The binder covers a mostly helical stretch of its target, a DUF2383 domain-containing protein from Sphingomonas. This surface is a strip of hydrophobic side chains bordered by arginines, and the binder is a helical minibinder of 74 residues. All structures here are computed, and every effect on binding is a prediction drawn from them, not a measurement.

Target sequence: MDEEITLDFELVLETLRSNIDTYRAASECARRYRVYAFFRHEEMRRQKLLKLADAGALPVPLPFTRRVSLVFQRIATRMRLRGCEERQSIAEVRHADVMLGELINRVLDRCDDLPYVHSWLVGLKDVLDDAERQMDELEHLNRPMAQAMAA

Starting binder, the first reference: MSERERKRKLFFEILRRVLRESVAERSPGESIRDFQARAAKKFIKAMNAIGDLEDFTKEDEEEMADIFYEEVNK

The predicted pose of the binder on its target:
Amino acid sequence: MDEEITLDFELVLETLRSNIDTYRAASECARRYRVYAFFRHEEMRRQKLLKLADAGALPVPLPFTRRVSLVFQRIATRMRLRGCEERQSIAEVRHADVMLGELINRVLDRCDDLPYVHSWLVGLKDVLDDAERQMDELEHLNRPMAQAMAA
Amino acid sequence: MSERERKRKLFFEILRRVLRESVAERSPGESIRDFQARAAKKFIKAMNAIGDLEDFTKEDEEEMADIFYEEVNK
């Protein structure tokens, strides 16, 4: 495996760790049981996928500057989620999923000859696609009367 | 005290200084997203003079988070 692909996959794993953390933090802003349960379920099934990937852990860590930047981003996300409204928490996890999905698509283009990595990335992408459909449904039910009338 | 422990102590001293300076320079209306990006760049630049902290652990990340919250929320 090329060093470039190895670093990209490691970046996917670190981004997934941040994504999981975002879902956990968002669950503390949930007011409806269905939203809370969705966030917790997504956190747990993504953790399971991460554990599967960690079993084949790569030897080269991300460069120091990338790791520092990711830590700062993770902290800032937690701060935005402290005391936020449920609608905002859904927006935060949706944004986190978009960023992870864009990264996955970039790596998928370059791992055709790596069936383990490809299969795992497709599985994670399916999780993200399913979560987006569920969020669309939750957001439809979450719309207040005033917002629905303005749209 | 080991070389790593000394370097780790210096790492967190610089982190606190950079965060304090970044808070002091924060403009009204600067989002937390823009603040963290500016602070991270400043910290990385300061660390270039000293060198990377090898074996950056999960515990180190958690301490960074604690320091960040402490300095930003004063």

The target's strip runs from Phe64 through Val68, Val71, Phe72 and Ile75 to Met79, with Arg67, Arg74, Arg78, Arg80 and Arg82 alongside. The binder meets it mainly with helix 2, helix 3 and the loop between them. Each mutant is made from the reference, the best design so far, and is compared with it.

The first mutant changes glutamate 61 to histidine in binder helix 3. The glutamate rests against target Val71 and forms a salt bridge with target Arg74. Predicted effect on binding to the target: probable impairment. His61 only grazes Val71, the salt bridge is gone, and binder Phe56 loses its contact and backbone hydrogen bond with target Arg67. A largely neutral ring probably cannot stand in for a carboxylate beside an arginine.

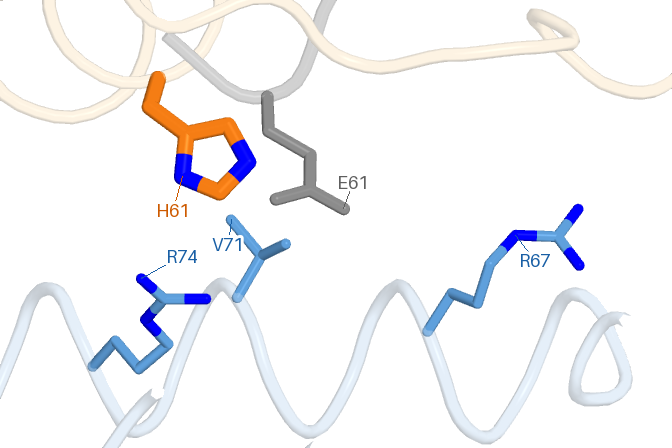
Glutamate 61 to histidine, with the old side chain in gray, the new one in orange, and target Arg67, Val71 and Arg74 in blue. In every panel, a dashed line is a polar contact in that particular model; the discussion ignores those that don't recur across predictions.

Arginine 20 to glutamate reverses a charge in binder helix 1, where the arginine has no lasting contact with the target. What this replacement produces in the model is essentially unaltered binding. Glu20 makes no lasting contact either, so its charge is presumably too remote from the target's arginines to matter.

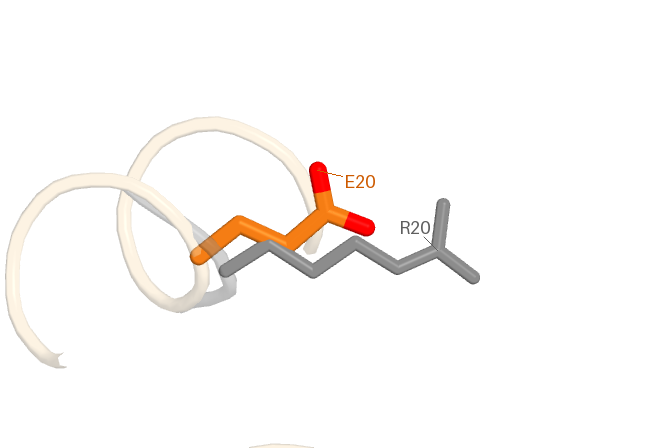
Arginine 20 to glutamate, with no target residue near enough to be drawn.

Phenylalanine 11 to tryptophan enlarges a ring in binder helix 1 that lies against target Phe64. The modeled complex suggests that this mutant, versus the reference, does not appreciably change binding. Trp11 reaches target Val68 as well as Phe64. Elsewhere, binder Arg33 gains a salt bridge to target Glu92, and binder Gln36 slips off target Phe72. The extra reach may count for little because the binder already covers Val68.

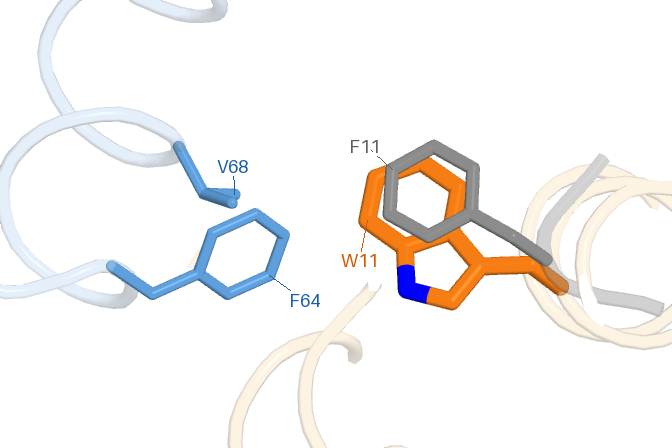
Phenylalanine 11 to tryptophan, beside target Phe64 and Val68.

In binder helix 3, tyrosine 69 to tryptophan replaces a ring that touches target Met79 and Arg82. The computed effect on binding is a probable wash. Trp69 keeps Arg82 but loses Met79, and the salt bridge from binder Arg33 to target Glu92 appears again. This end of the interface seems to accept a larger ring without benefiting from it.

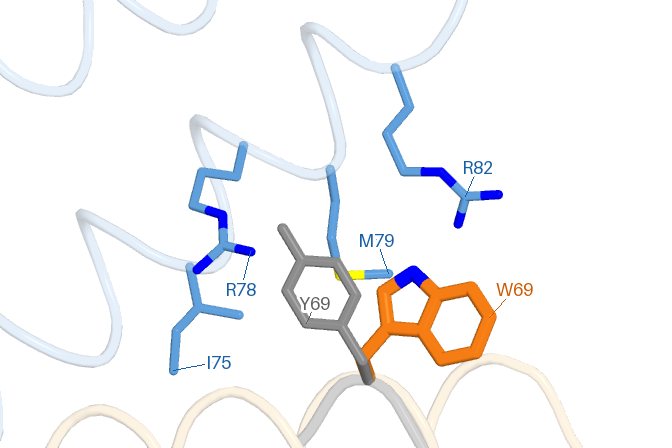
Tyrosine 69 to tryptophan, with target Ile75, Arg78, Met79 and Arg82.

Tyrosine 69 to phenylalanine removes only the hydroxyl from the same binder ring, next to target Met79 and Arg82. The predicted result is binding much like that of the reference. Phe69 retains both contacts, which suggests that the hydroxyl contributes little.

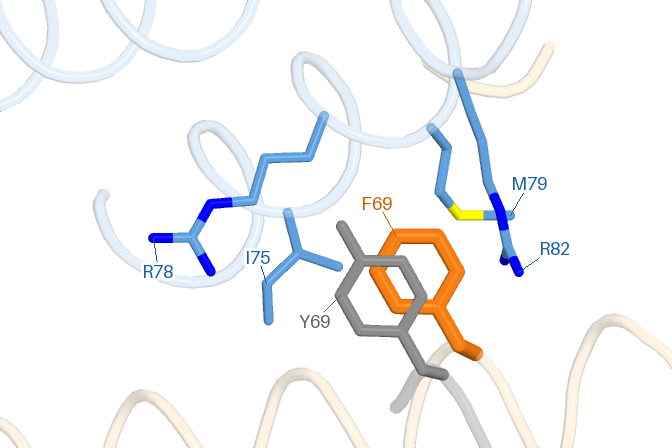
Tyrosine 69 to phenylalanine, shown against target Ile75, Arg78, Met79 and Arg82.

Alanine 65 to tyrosine falls one turn earlier in binder helix 3, where the alanine's methyl group touches target Ile75. The modeled complex suggests that this replacement tightens binding to the target. Tyr65 keeps Ile75, lies along target Arg78 and hydrogen-bonds to target Arg82. Binder Met47 also picks up target Phe64, although binder Ala39 loses target Phe72 and binder Phe56 lets go of target Arg67. The ring likely covers surface that alanine cannot reach, with a polar tip suited to the arginine border. This mutant becomes the reference.

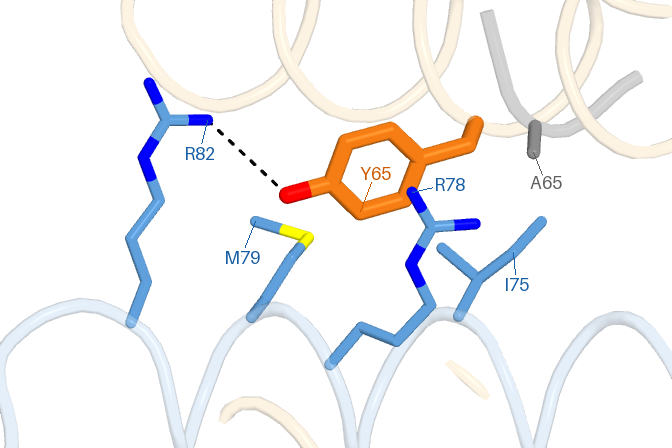
Alanine 65 to tyrosine, among target Ile75, Arg78, Met79 and Arg82.

Tyrosine 65 to aspartate puts a short acid in place of the binder ring that contacts target Ile75, Arg78 and Arg82. Predicted effect on binding: probable impairment, and a large one. Asp65 still touches Ile75 and forms a salt bridge with Arg78, but the hydrogen bond to Arg82 disappears. Binder Glu62 loses its own salt bridge to Arg78, and binder Tyr69 loses target Met79. The mutant apparently just trades one ion pair for another, while giving up the ring and placing a charge beside hydrophobic Ile75.

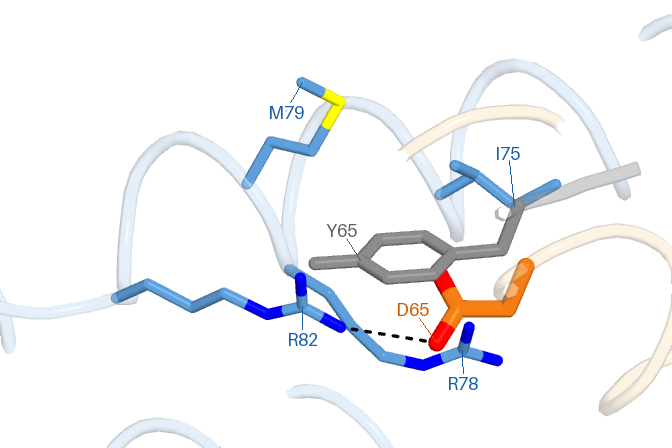
Tyrosine 65 to aspartate, near target Ile75, Arg78, Met79 and Arg82.

Phenylalanine 68 to valine shrinks a side chain in binder helix 3 that spans target Phe72, Ile75 and Met79. What this produces, where the target is concerned, is weaker predicted binding. Val68 of the binder retains Phe72 and Ile75 but falls short of Met79. Contacts shift elsewhere too: binder Leu19 gains Phe72, for example, while binder Glu61 loses its salt bridge to target Arg74. Valine is probably too small to fill this part of the hydrophobic core.

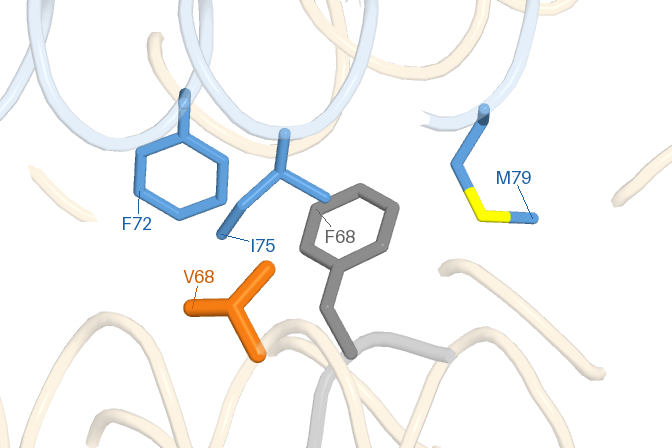
Phenylalanine 68 to valine, facing target Phe72, Ile75 and Met79.

Phenylalanine 43 to isoleucine alters a residue in binder helix 2 that sits against target Val68 and Phe72. The modeled complex suggests that binding stays about level with the reference. Ile43 keeps only Phe72. Nearby, binder Gln36 gains hydrogen bonds to target Arg80 and the backbone of target Ala76, and binder Ile44 moves from target Thr65 to Ser69. Helix 2 appears to resettle, perhaps offsetting the lost ring.

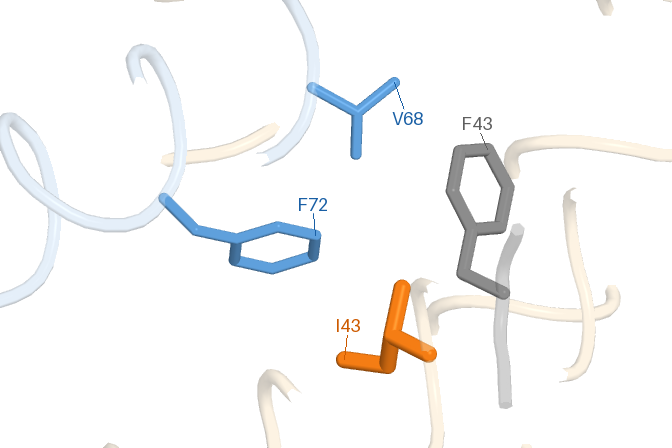
Phenylalanine 43 to isoleucine, opposite target Val68 and Phe72.

Phenylalanine 56 to methionine lies in the binder loop, where the phenylalanine now touches target Val71. Computed effect on binding: probable improvement. Met56 brushes target Phe64, Arg67, Val68 and Val71 without pressing firmly on any. A flexible hydrophobic chain may fit among them more easily than a rigid ring, but such light contacts do not fully explain the gain. Met56 joins Tyr65 in the reference.

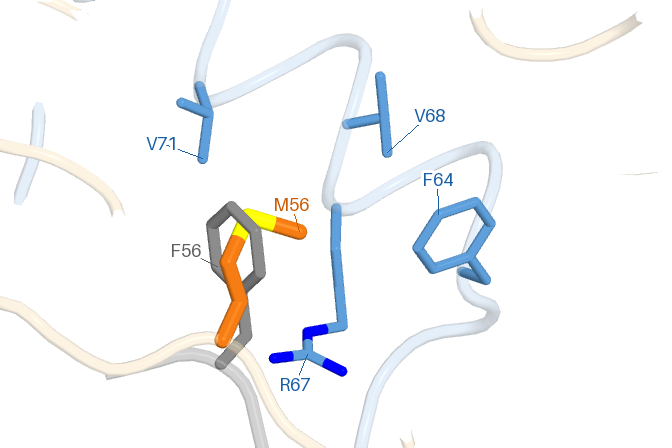
Phenylalanine 56 to methionine, with target Phe64, Arg67, Val68 and Val71.

Methionine 56 to proline replaces that binder side chain, in loose contact with target Phe64, Arg67, Val68 and Val71, with a ring that constrains the backbone. The model returns weaker binding. Pro56 only skims Val71. Binder Asp55 gains a salt bridge to Arg67, but binder Phe11 and Asp52 both lose Phe64. Proline likely lacks the reach for this patch and may also reshape the loop.

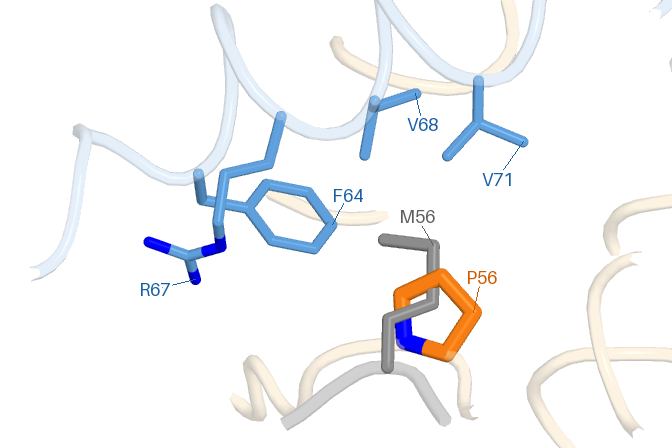
Methionine 56 to proline, beside target Phe64, Arg67, Val68 and Val71.

Leucine 53 to glutamine is in the same binder loop, where the leucine makes only glancing contact with target Phe64. The modeled complex suggests that this mutant, versus the reference, binds more tightly. Gln53 settles against Phe64 as binder Asp52 leaves it, and binder Met56 now sits firmly on target Val68 and Val71. Glutamine can lay its methylenes on a ring while its amide stays in water, which may help seat the loop. The reference now carries Gln53, Met56 and Tyr65.

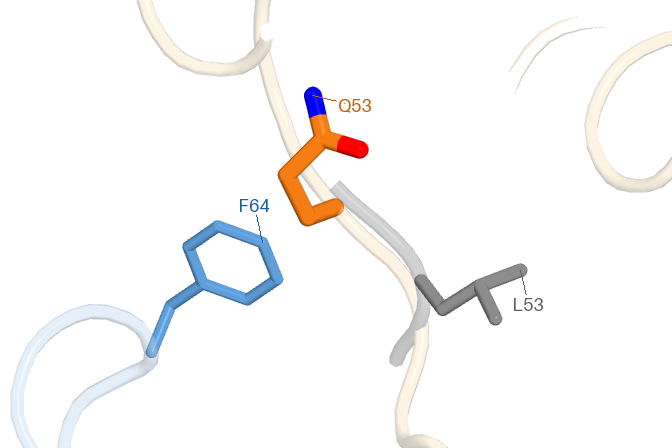
Leucine 53 to glutamine, next to target Phe64.

Glutamine 36 to alanine trims a residue in binder helix 2 that touches target Gln73 and Ala76 and hydrogen-bonds to the backbone of Gln73. Predicted effect on binding: probable severe impairment. Ala36 has no stable contact with the target, and the whole binder adopts a different pose. The glutamine probably helps fix the position of helix 2, though its hydrogen bond and its packing are lost together and cannot be weighed separately.

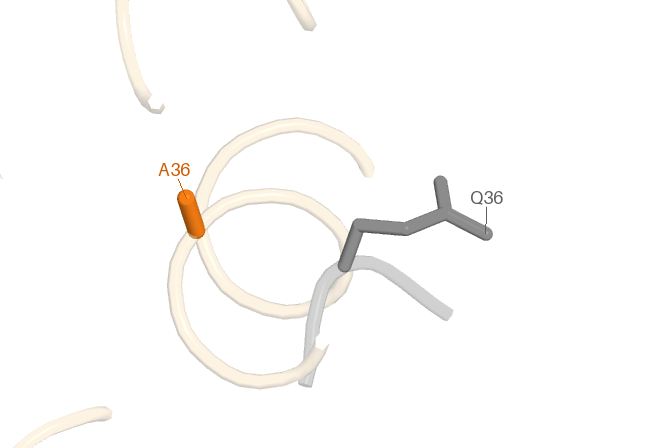
Glutamine 36 to alanine, with the old binder laid onto the new pose and no target residue close enough to draw.

Tyrosine 69 to lysine brings a positive charge to the binder position that touches target Met79 and Arg82. What it produces is nearly unaltered predicted binding. Lys69 contacts both only faintly, and binder Tyr65 loses its contact with Met79 and its hydrogen bond to Arg82. With tryptophan, phenylalanine and lysine all tolerated, position 69 looks peripheral, and the Tyr65 hydrogen bond looks dispensable.

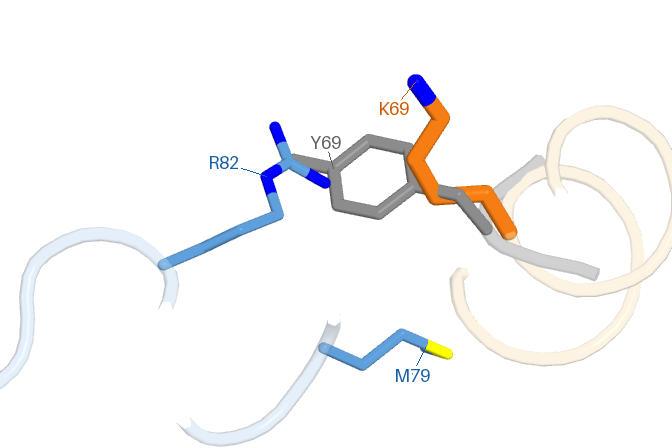
Tyrosine 69 to lysine, near target Met79 and Arg82.

Tyrosine 65 to histidine changes the binder ring that lies across target Ile75, Arg78 and Met79 and hydrogen-bonds to Arg82. The modeled complex suggests that this replacement loosens binding. His65 keeps Ile75 and Arg78 but reaches neither Met79 nor Arg82, and binder Met56 loses target Val71. Since alanine and aspartate also fare worse than tyrosine here, the likely advantage is the size and nonpolar face of its ring.

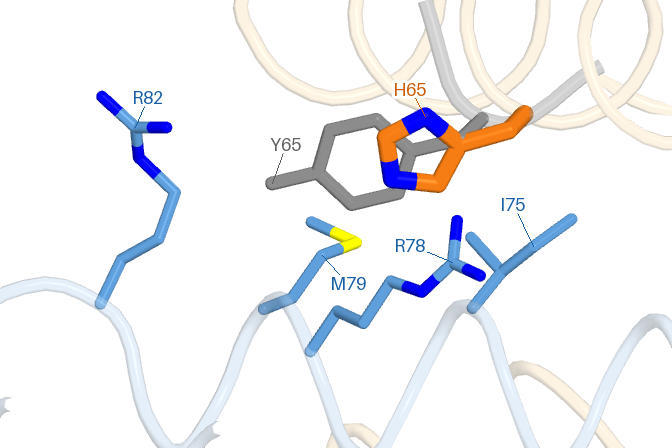
Tyrosine 65 to histidine, with target Ile75, Arg78, Met79 and Arg82.

Asparagine 48 to aspartate adds a negative charge in binder helix 2, where the asparagine just brushes target Phe64. Computed effect on binding: probable wash. Asp48 makes no persistent contact with the target, so the original contact presumably contributes little and the new charge finds no partner.

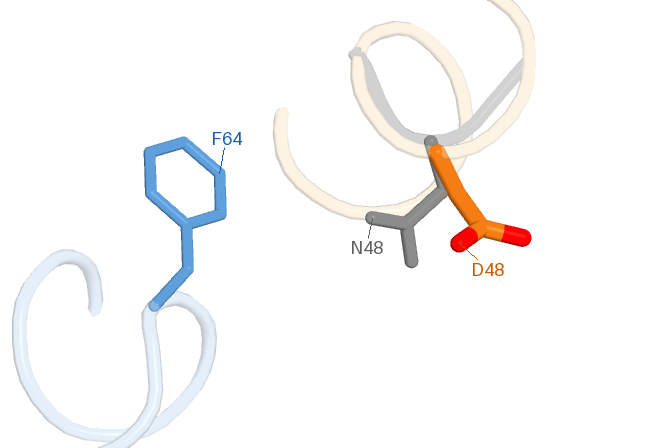
Asparagine 48 to aspartate, near target Phe64.

The best design overall carries alanine 65 to tyrosine, phenylalanine 56 to methionine and leucine 53 to glutamine. It is predicted to bind far better than the starting binder, and its interface is modeled with confidence.

Final binder: MSERERKRKLFFEILRRVLRESVAERSPGESIRDFQARAAKKFIKAMNAIGDQEDMTKEDEEEMYDIFYEEVNK

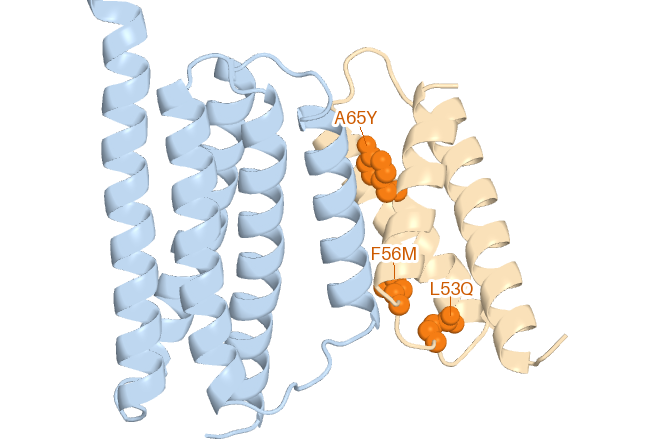
The whole final complex, with the target in pale blue, the binder in pale orange and the side chains that differ from the start as orange spheres.

The predictions favor a binder that covers the hydrophobic strip from end to end. Over target Phe72, Ile75 and Met79, they favor large aromatic side chains, with binder Phe68 in the core and Tyr65 extending to the arginine border. At the other end they favor flexible side chains with reach: binder Met56 against target Arg67, Val68 and Val71, and binder Gln53 against target Phe64. The polar residues to keep are binder Gln36, which hydrogen-bonds to the backbone of target Gln73, and binder Glu61, which pairs with target Arg74.

Binder positions 11, 20, 43, 48 and 69 tolerate the replacements tried, without a predicted gain. The models argue against shrinking binder Gln36, Tyr65 or Phe68, against proline at 56, and against histidine in place of the acid at 61. Despite the target's many arginines, they also disfavor trading the ring at 65 for a negative charge, even one that forms a salt bridge.